# A nanobody against ribonuclease PH

The target is ribonuclease PH (RNase PH) from Alphaproteobacteria.

Target sequence: MSDKPDLVNLVNIFFQYAREGNFVELEAMMTDDIEIIESESLPFAGRYTGKKALQNLYTKIMPMLRISEVRQFNLMLGESSVCCEVELIPEGSDEVIELMEMYVFRGDKLCMIKPFYYNHDQVHAVAKANAS

Starting nanobody, numbered sequentially along the chain: EVQLVESGGGLVQPGGSLTLSCAASGFTFIIPLMAWYRQAPGKKRELVAGIFYAGVTFYADSVKGRFTISRDNAKNSVYLQMNSLRAEDTAVYYCAAMTQDPDNEGTAKLYWGQGTLVTVSS

Computed backbone of the complex, before any changes:
Amino acid sequence: MSDKPDLVNLVNIFFQYAREGNFVELEAMMTDDIEIIESESLPFAGRYTGKKALQNLYTKIMPMLRISEVRQFNLMLGESSVCCEVELIPEGSDEVIELMEMYVFRGDKLCMIKPFYYNHDQVHAVAKANAS
Amino acid sequence: EVQLVESGGGLVQPGGSLTLSCAASGFTFIIPLMAWYRQAPGKKRELVAGIFYAGVTFYADSVKGRFTISRDNAKNSVYLQMNSLRAEDTAVYYCAAMTQDPDNEGTAKLYWGQGTLVTVSS
């Protein structure tokens, strides 16, 4: 019998709620002090804090990258974290933006999301091409 | 079968107003993000405005202060109020919805309507 939370299952549930737009249940899975940390070299760089952090980040990323498809796969379990491969597909583009997202837990609550984009120049080029 | 059906396009004079509507049907999942895009002749399709299920909105810089997006979750509908219209707003306006792909677990993608023409001409 295990008394440890099933972090992979929690991340899969989180993805389901996000894809469904169930922000009430998404926020219930987070700590009050959750952080999303975007690299300083990205066009949407910064620390996004609190239970609205994910929504706030999406309001920047969606117009900048014009994402038409999000793919999430290959979850990898760490001691208190789960990493996931992610592909973002910009609308009308052959580009595939590849990243890893690290989901860090405090107990059974998500306390940090840290995306790691493979090619930052690619991200900037997509954002620049979409700027009106 | 999922469908997005736009209405409300037409001919309007500069400075005028129009309201676009889009009704979504056939979706088995909540639609977390609905948006309006537009494509002028000879140009790439561009984002105009978006709205999350919870009501958070975002706009292209070119339409801020003139356009307002809203949604009615009970009707699965999204609206675009366009005020102070200019000639450069002439385009085909497309409704879009991002939600889970029922055929590919782990994937969310954008679905498109057929478009409605807005012409701003004196």
């Amino acid at each position: 019998m295990s008394d440890k939370p099933d972090l992979v299952n929690l991340v899969n549930i989180f993805f389901q709620y996000a894809r469904e737009g169930n922000f009430v249940e998404l926020e219930a899975m987070m700590t009050d002090d959750i952080e999303i940390i975007e690299s300083e070299s990205l066009p949407f760089a910064g620390r996004y804090t609190g239970k609205k952090a994910l929504q706030n980040l999406y309001t920047k990323i969606m117009p900048m990258l014009r994402i038409s498809e999000v793919r999430q796969f290959n979850l990898m379990l760490g001691e208190s974290s789960v990493c996931c491969e992610v592909e973002l597909i910009p609308e009308g583009s052959d580009e595939v933006i590849e990243l890893m997202e690290m989901y860090v837990f405090r107990g059974d609550k998500l306390c940090m999301i840290k995306p790691f984009y493979y090619n930052h120049d690619q991200v900037h080029a997509v954002a620049k091409a979409n700027a009106s | 079968e999922v469908q997005l059906v736009e209405s409300g396009g037409g001919l309007v004079q500069p400075g005028g107003s129009l309201t676009l509507s889009c009704a979504a049907s056939g979706f088995t999942f909540i639609i977390p993000l609905m948006a309006w895009y537009r494509q002028a002749p000879g140009k790439k399709r561009e984002l105009v405005a978006g709205i999350f299920y919870a009501g958070v909105t975002f706009y292209a810089d070119s339409v801020k202060g003139r356009f307002t997006i809203s949604r009615d979750n009970a009707k699965n509908s999204v609206y675009l109020q366009m005020n102070s219209l200019r000639a450069e707003d002439t385009a085909v306006y497309y409704c879009a919805a991002m939600t889970q792909d029922p055929d590919n677990e782990g994937t969310a993608k954008l679905y498109w309507g057929q478009g409605t023409l807005v012409t701003v001409s004196s």

All structures and binding outcomes described here are computed predictions, not experimental measurements.

1. The starting nanobody is the first template, the design on which substitutions are made and against which they are judged. In its CDR3, Met98 to Leu is paired with Ala108 to Met. Met98 rests against target Ile67 and Ser68, while Ala108 touches target Arg19 and shares a backbone hydrogen bond with target Val70. Predicted binding is essentially unchanged, and neither substitution is kept. Leu98 only grazes the target, Met108 adds packing against target Val70, and binder Pro32 loses contact with target Gly21. A small gain may be offsetting a small loss.

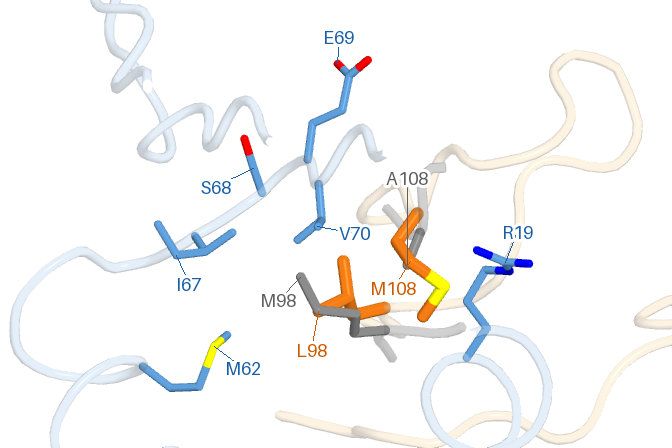
Met98 to Leu and Ala108 to Met, with old side chains in gray, new ones in orange, and target residues including Arg19, Ile67, Ser68 and Val70 in blue. Dashes in these pictures mark polar contacts in a single prediction; the text counts only contacts that most of the models share.

2. Ala54 to Tyr enlarges a CDR2 residue that lies against target Phe23. Computed binding goes down, so alanine stays. The tyrosine meets target Asn22 instead of Phe23, which suggests that the ring is too large for the space the methyl group occupies.

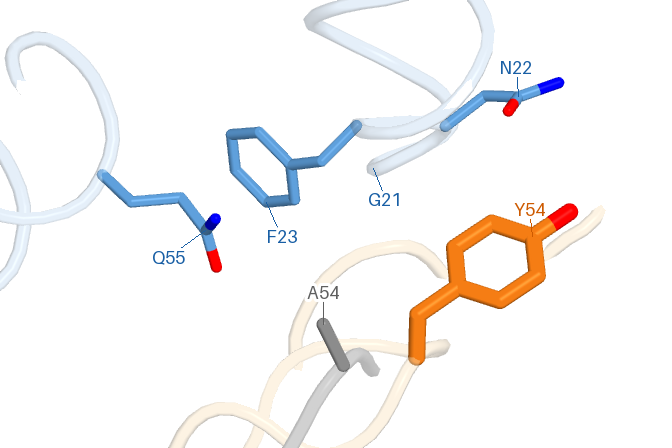
Ala54 to Tyr, with target Gly21, Asn22, Phe23 and Gln55.

3. Ala54 to Ser, beside target Phe23, is combined with Ala108 to Met, beside target Arg19 and Val70. Predicted binding is improved, and this variant becomes the template. Ser54 stays against Phe23 and adds a hydrogen bond to target Gln55, Met108 keeps alanine's contacts, and binder Pro32 again loses target Gly21. A hydroxyl that finds a partner while adding little bulk is a plausible cause, but the effects of the two substitutions cannot be separated.

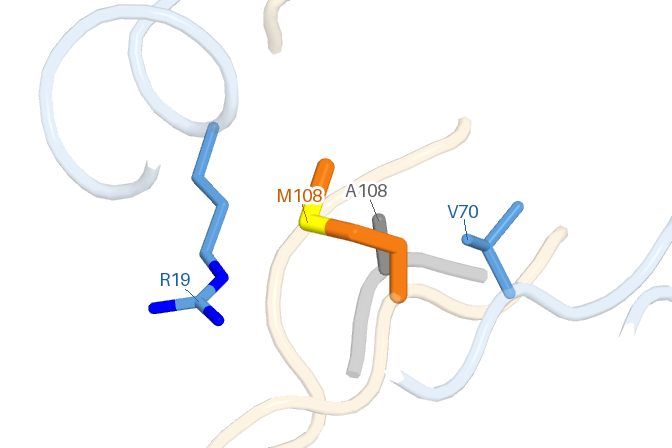
Ala108 to Met, with target Arg19 and Val70.

4. This step pairs Phe52 to Leu in CDR2 with Thr107 to Tyr in CDR3. Phe52 sits against target Phe23 and Tyr58, and Thr107 against target Glu69. Computed binding stays about level, and the template is retained. Leu52 keeps both aromatic partners and reaches target Gln55, Tyr107 shifts to target Arg71, and binder Leu33 gains contact with target Tyr58. Position 52 may need hydrophobic bulk more than a ring as such.

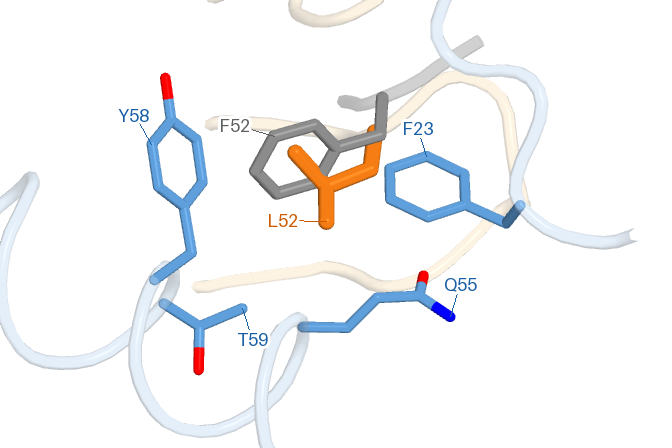
Phe52 to Leu, with target Phe23, Gln55, Tyr58 and Thr59.

5. Ile30 to Leu alters a CDR1 contact with target Glu20, and Phe52 to Lys alters the contact with target Phe23 and Tyr58. The variant is a far poorer predicted binder and is dropped. It cannot be placed reliably on the target, so its contacts are unknown. Burying a charge against aromatic rings is the likelier problem, although Leu30 may contribute.

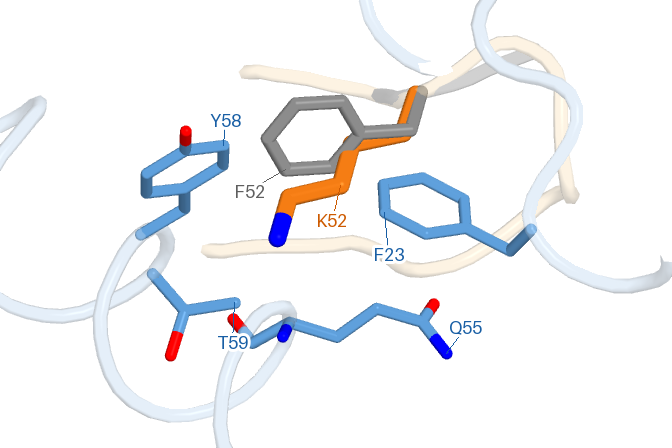
Phe52 to Lys, overlaid on the template's pose, with target Phe23, Gln55, Tyr58 and Thr59.

6. Phe58 to Asn replaces a CDR2 ring that spans Thr59, Met62 and Pro63 on a target helix. This is predicted to weaken binding, and phenylalanine is retained. Asn58 reaches only Thr59, and new contacts made by binder Pro32 and Phe52 do not compensate. A short, polar amide probably cannot cover this largely nonpolar patch.

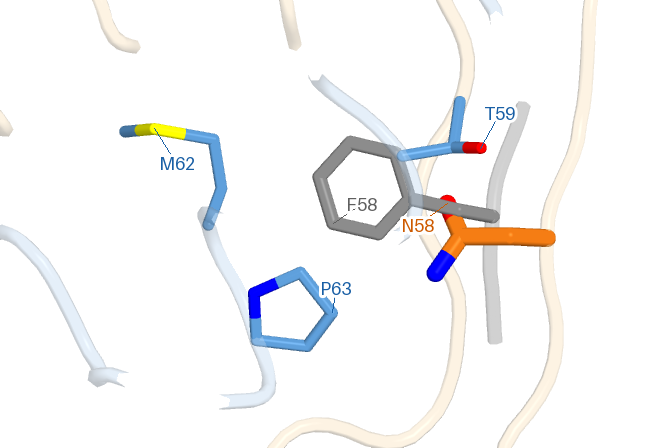
Phe58 to Asn, with target Thr59, Met62 and Pro63.

7. Ser54 to Ala is made together with Met108 to Leu. Ser54 touches target Phe23 and hydrogen-bonds to target Gln55, while Met108 engages target Arg19 and Val70. Predicted binding is reduced, and the template stands. Leu108 keeps methionine's contacts, whereas Ala54 keeps Phe23 but cannot form the hydrogen bond. This fits a useful role for the hydroxyl, without excluding a cost from leucine's branched shape.

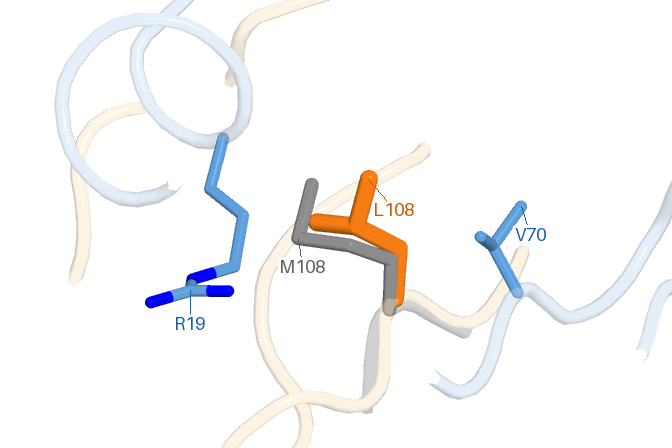
Met108 to Leu, with target Arg19 and Val70.

8. Ser54 to Thr, next to target Phe23 and Gln55, accompanies Leu110 to Trp in CDR3. Leu110 lies against target Ser68, and their backbones share a hydrogen bond. Computed binding goes down sharply, and both substitutions are discarded. No dependable model of the complex emerges. Each substitution adds bulk at an existing contact, so crowding at either site is possible.

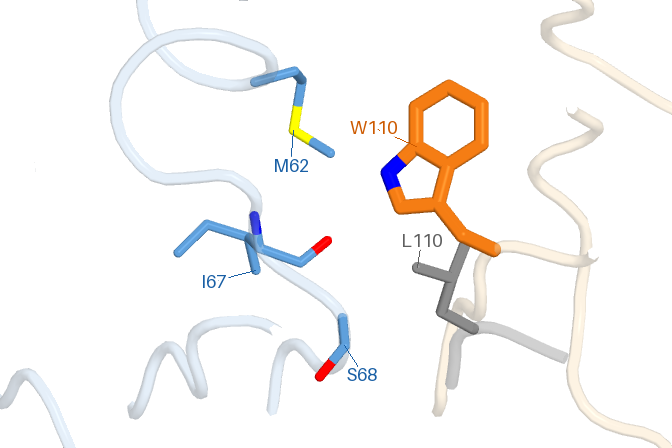
Leu110 to Trp, with target Met62, Ile67 and Ser68.

9. Leu33 to Val shortens a CDR1 side chain that touches target Met62, while Met108 to His changes the residue beside target Arg19 and Val70. Predicted binding is greatly reduced, and the template is kept. The bound arrangement is too uncertain to interpret. Valine may fall short of Met62, or the rigid, polar histidine may suit Arg19 less well than a flexible methionine does.

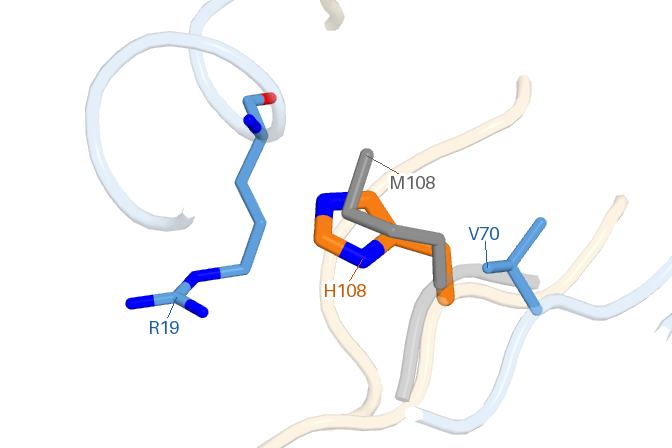
Met108 to His, with target Arg19 and Val70.

10. Leu33 to Gln changes the same neighbor of target Met62, this time alone. The result is a poorer predicted binder, so leucine stays. Gln33 makes no persistent contact with the target, suggesting that Met62 is better served by a nonpolar partner.

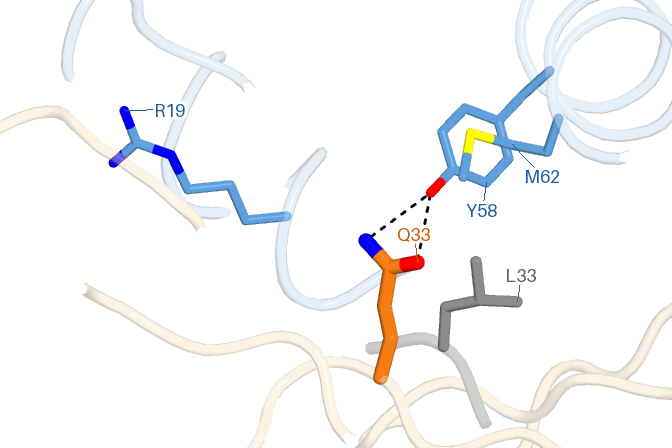
Leu33 to Gln, with target Arg19, Tyr58 and Met62.

11. Ser54 to Met is paired with Thr107 to Trp. The serine contacts target Phe23 and Gln55, and the threonine target Glu69. Together they are predicted to weaken binding severely, and neither is kept. Met54 moves to target Asn22 and Trp107 to target Arg71, while binder Pro32 picks up target Glu20. Methionine repeats the displacement seen with tyrosine in step 2, again pointing to limited room at position 54, though tryptophan may share the cost.

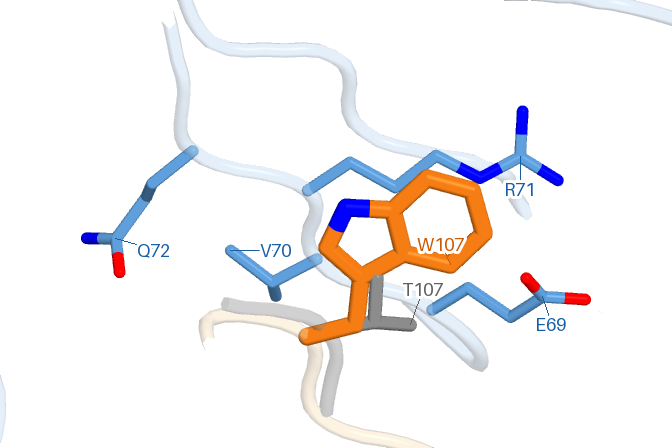
Thr107 to Trp, with target Glu69, Val70, Arg71 and Gln72.

12. Lys109 to Tyr replaces a CDR3 residue lying alongside target Glu69. Computed binding goes down steeply, and lysine is retained. Tyr109 still touches Glu69, and binder Arg45 adds packing against target Glu91, so the contacts do not explain the drop. Losing a positive charge near the glutamate is one possible cause.

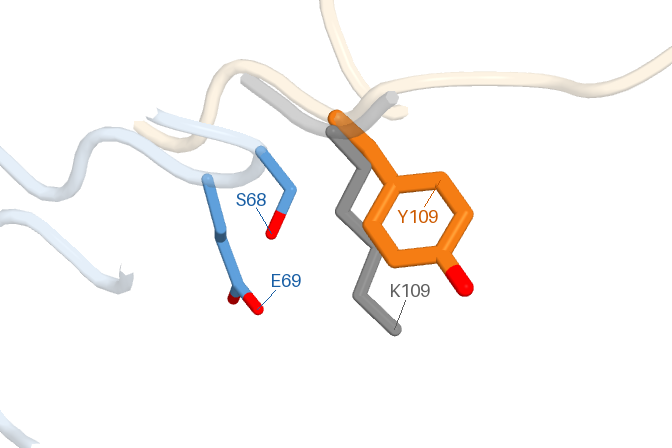
Lys109 to Tyr, with target Ser68 and Glu69.

13. Thr57 to His changes a CDR2 residue that only brushes target Thr59. Predicted binding is about the same, and the template stays. Histidine makes equally slight contact, consistent with a position at the edge of the interface.

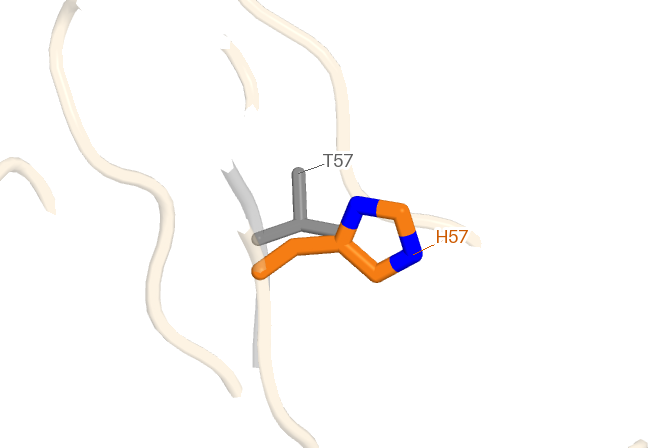
Thr57 to His, with no target residue near enough to be drawn.

14. Pro32 to Gly removes a CDR1 ring that rests on target Arg19. Predicted binding is greatly improved, and the variant becomes the template. Gly32 itself only skims target Arg19, Glu20 and Gly21, and the new contacts appear in CDR2. Binder Ser54 exchanges its hydrogen bond to target Gln55 for bonds from its backbone and side chain to the backbone of target Gly21, and binder Val56 meets target Phe23. Replacing rigid proline with small, flexible glycine probably lets the neighboring loop settle more snugly onto the target.

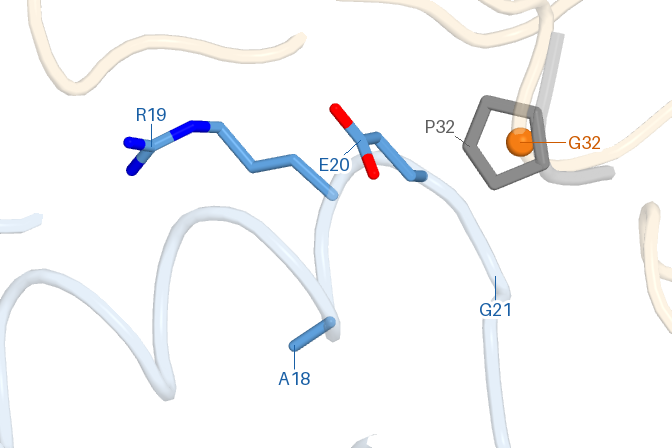
Pro32 to Gly, with target Ala18, Arg19, Glu20 and Gly21.

15. Gly32 to Tyr is combined with Leu33 to Ile. In this template both residues make only light contact, Gly32 with target Arg19 through Gly21 and Leu33 with target Met62. The variant is a poorer predicted binder and is set aside. Tyr32 hydrogen-bonds to target Gln16 and lies against target Arg19 and Glu20. However, binder Ile30 loses Glu20, which binder Tyr53 now touches, and binder Phe52 leaves target Phe23 and Tyr58 for Glu20 and Gly21. The pair appears to gain local contacts at the expense of more valuable aromatic packing.

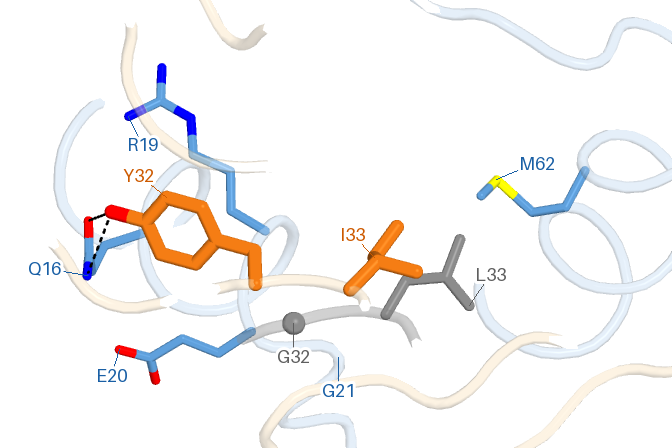
Gly32 to Tyr and Leu33 to Ile, with target Gln16, Arg19, Glu20, Gly21 and Met62.

16. Phe29 to Ser, at a CDR1 position with no lasting target contact, accompanies Met108 to Leu, beside target Arg19 and Val70. Computed binding goes down, and the template is kept. Ser29 also makes no lasting contact, and Leu108 adds packing against Val70, but binder Met98 trades target Ile67 and Glu69 for target Met62. Leucine at 108 also features in the decline at step 7, although here the loss of Phe29 could instead unsettle CDR1 from within.

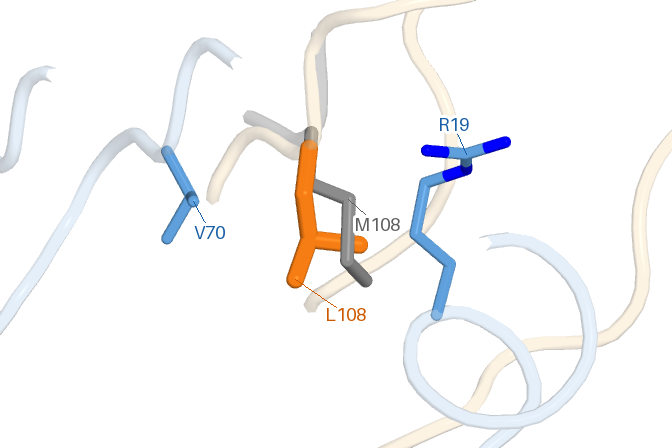
Met108 to Leu, with target Arg19 and Val70.

17. Phe29 to Tyr and Thr99 to Ser alter CDR1 and CDR3 residues that have no stable contact with the target. Predicted binding is effectively unchanged, and neither is adopted. The new residues likewise stay off the target, while binder Met98 loses target Glu69. Conservative substitutions seem to be tolerated at these positions.

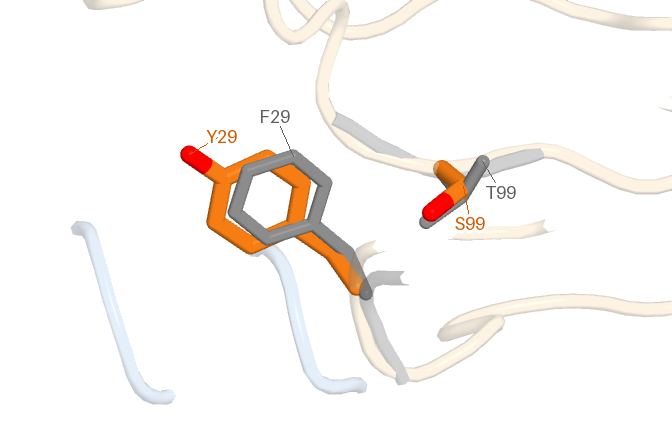
Phe29 to Tyr and Thr99 to Ser, with no target residue near enough to be drawn.

18. Thr107 to Asp puts a negative charge on a residue that touches target Glu69. Computed binding holds roughly steady, and threonine stays. Asp107 lies close to the like-charged Glu69 but also rests against target Arg71, so repulsion and attraction may cancel.

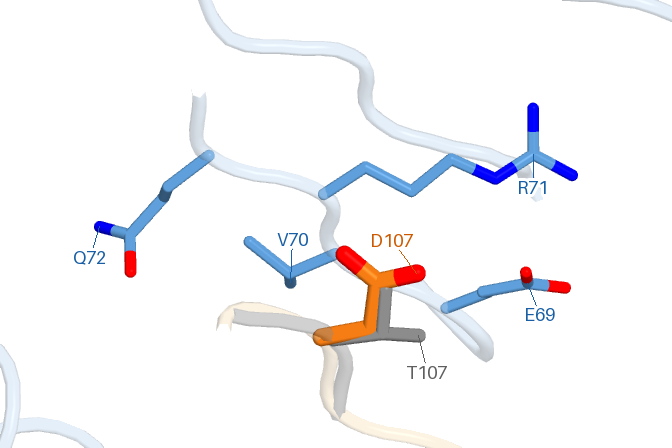
Thr107 to Asp, with target Glu69, Val70, Arg71 and Gln72.

The best design overall is the template from step 14, carrying Pro32 to Gly, Ala54 to Ser and Ala108 to Met. It is a far better predicted binder than the starting nanobody, and its interface is modelled with confidence.

Final sequence: EVQLVESGGGLVQPGGSLTLSCAASGFTFIIGLMAWYRQAPGKKRELVAGIFYSGVTFYADSVKGRFTISRDNAKNSVYLQMNSLRAEDTAVYYCAAMTQDPDNEGTMKLYWGQGTLVTVSS

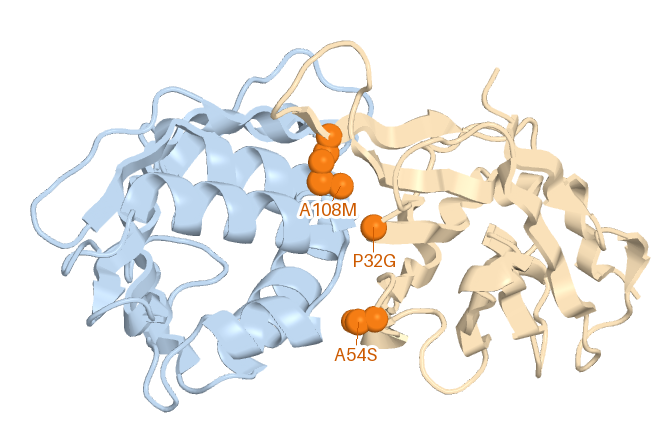
The whole final complex, with the target in pale blue, the binder in pale orange, and side chains that differ from the start as orange spheres.

The predictions favor a binder that covers the target's helical surface with nonpolar side chains. Binder position 52 suits phenylalanine, or apparently leucine, against target Phe23 and Tyr58. Binder Phe58 covers target Thr59, Met62 and Pro63, and leucine fares best among the residues tried at binder position 33. Small residues are favored near target Gly21: glycine at binder position 32 gives the clearest predicted gain, and serine at 54 can hydrogen-bond to the target backbone while staying against Phe23.

Along the target strand, binder Gly106, Met108 and Leu110 form backbone hydrogen bonds with target Gln72, Val70 and Ser68, respectively. Here the predictions favor lysine at 109 beside target Glu69 and, less certainly, methionine at 108 and leucine at 110, while position 107 is more permissive. In the framework, binder Arg45 and Trp112 engage target Glu91 and binder Leu47 meets target Pro63, though no step tests them.

The predictions disfavor polar replacements at binder positions 33 and 58, bulky residues at 54, and tyrosine in place of Lys109. On the evidence of paired substitutions only, a charge at 52, large rings at 32 or 110, and leucine or histidine at 108 also look best avoided.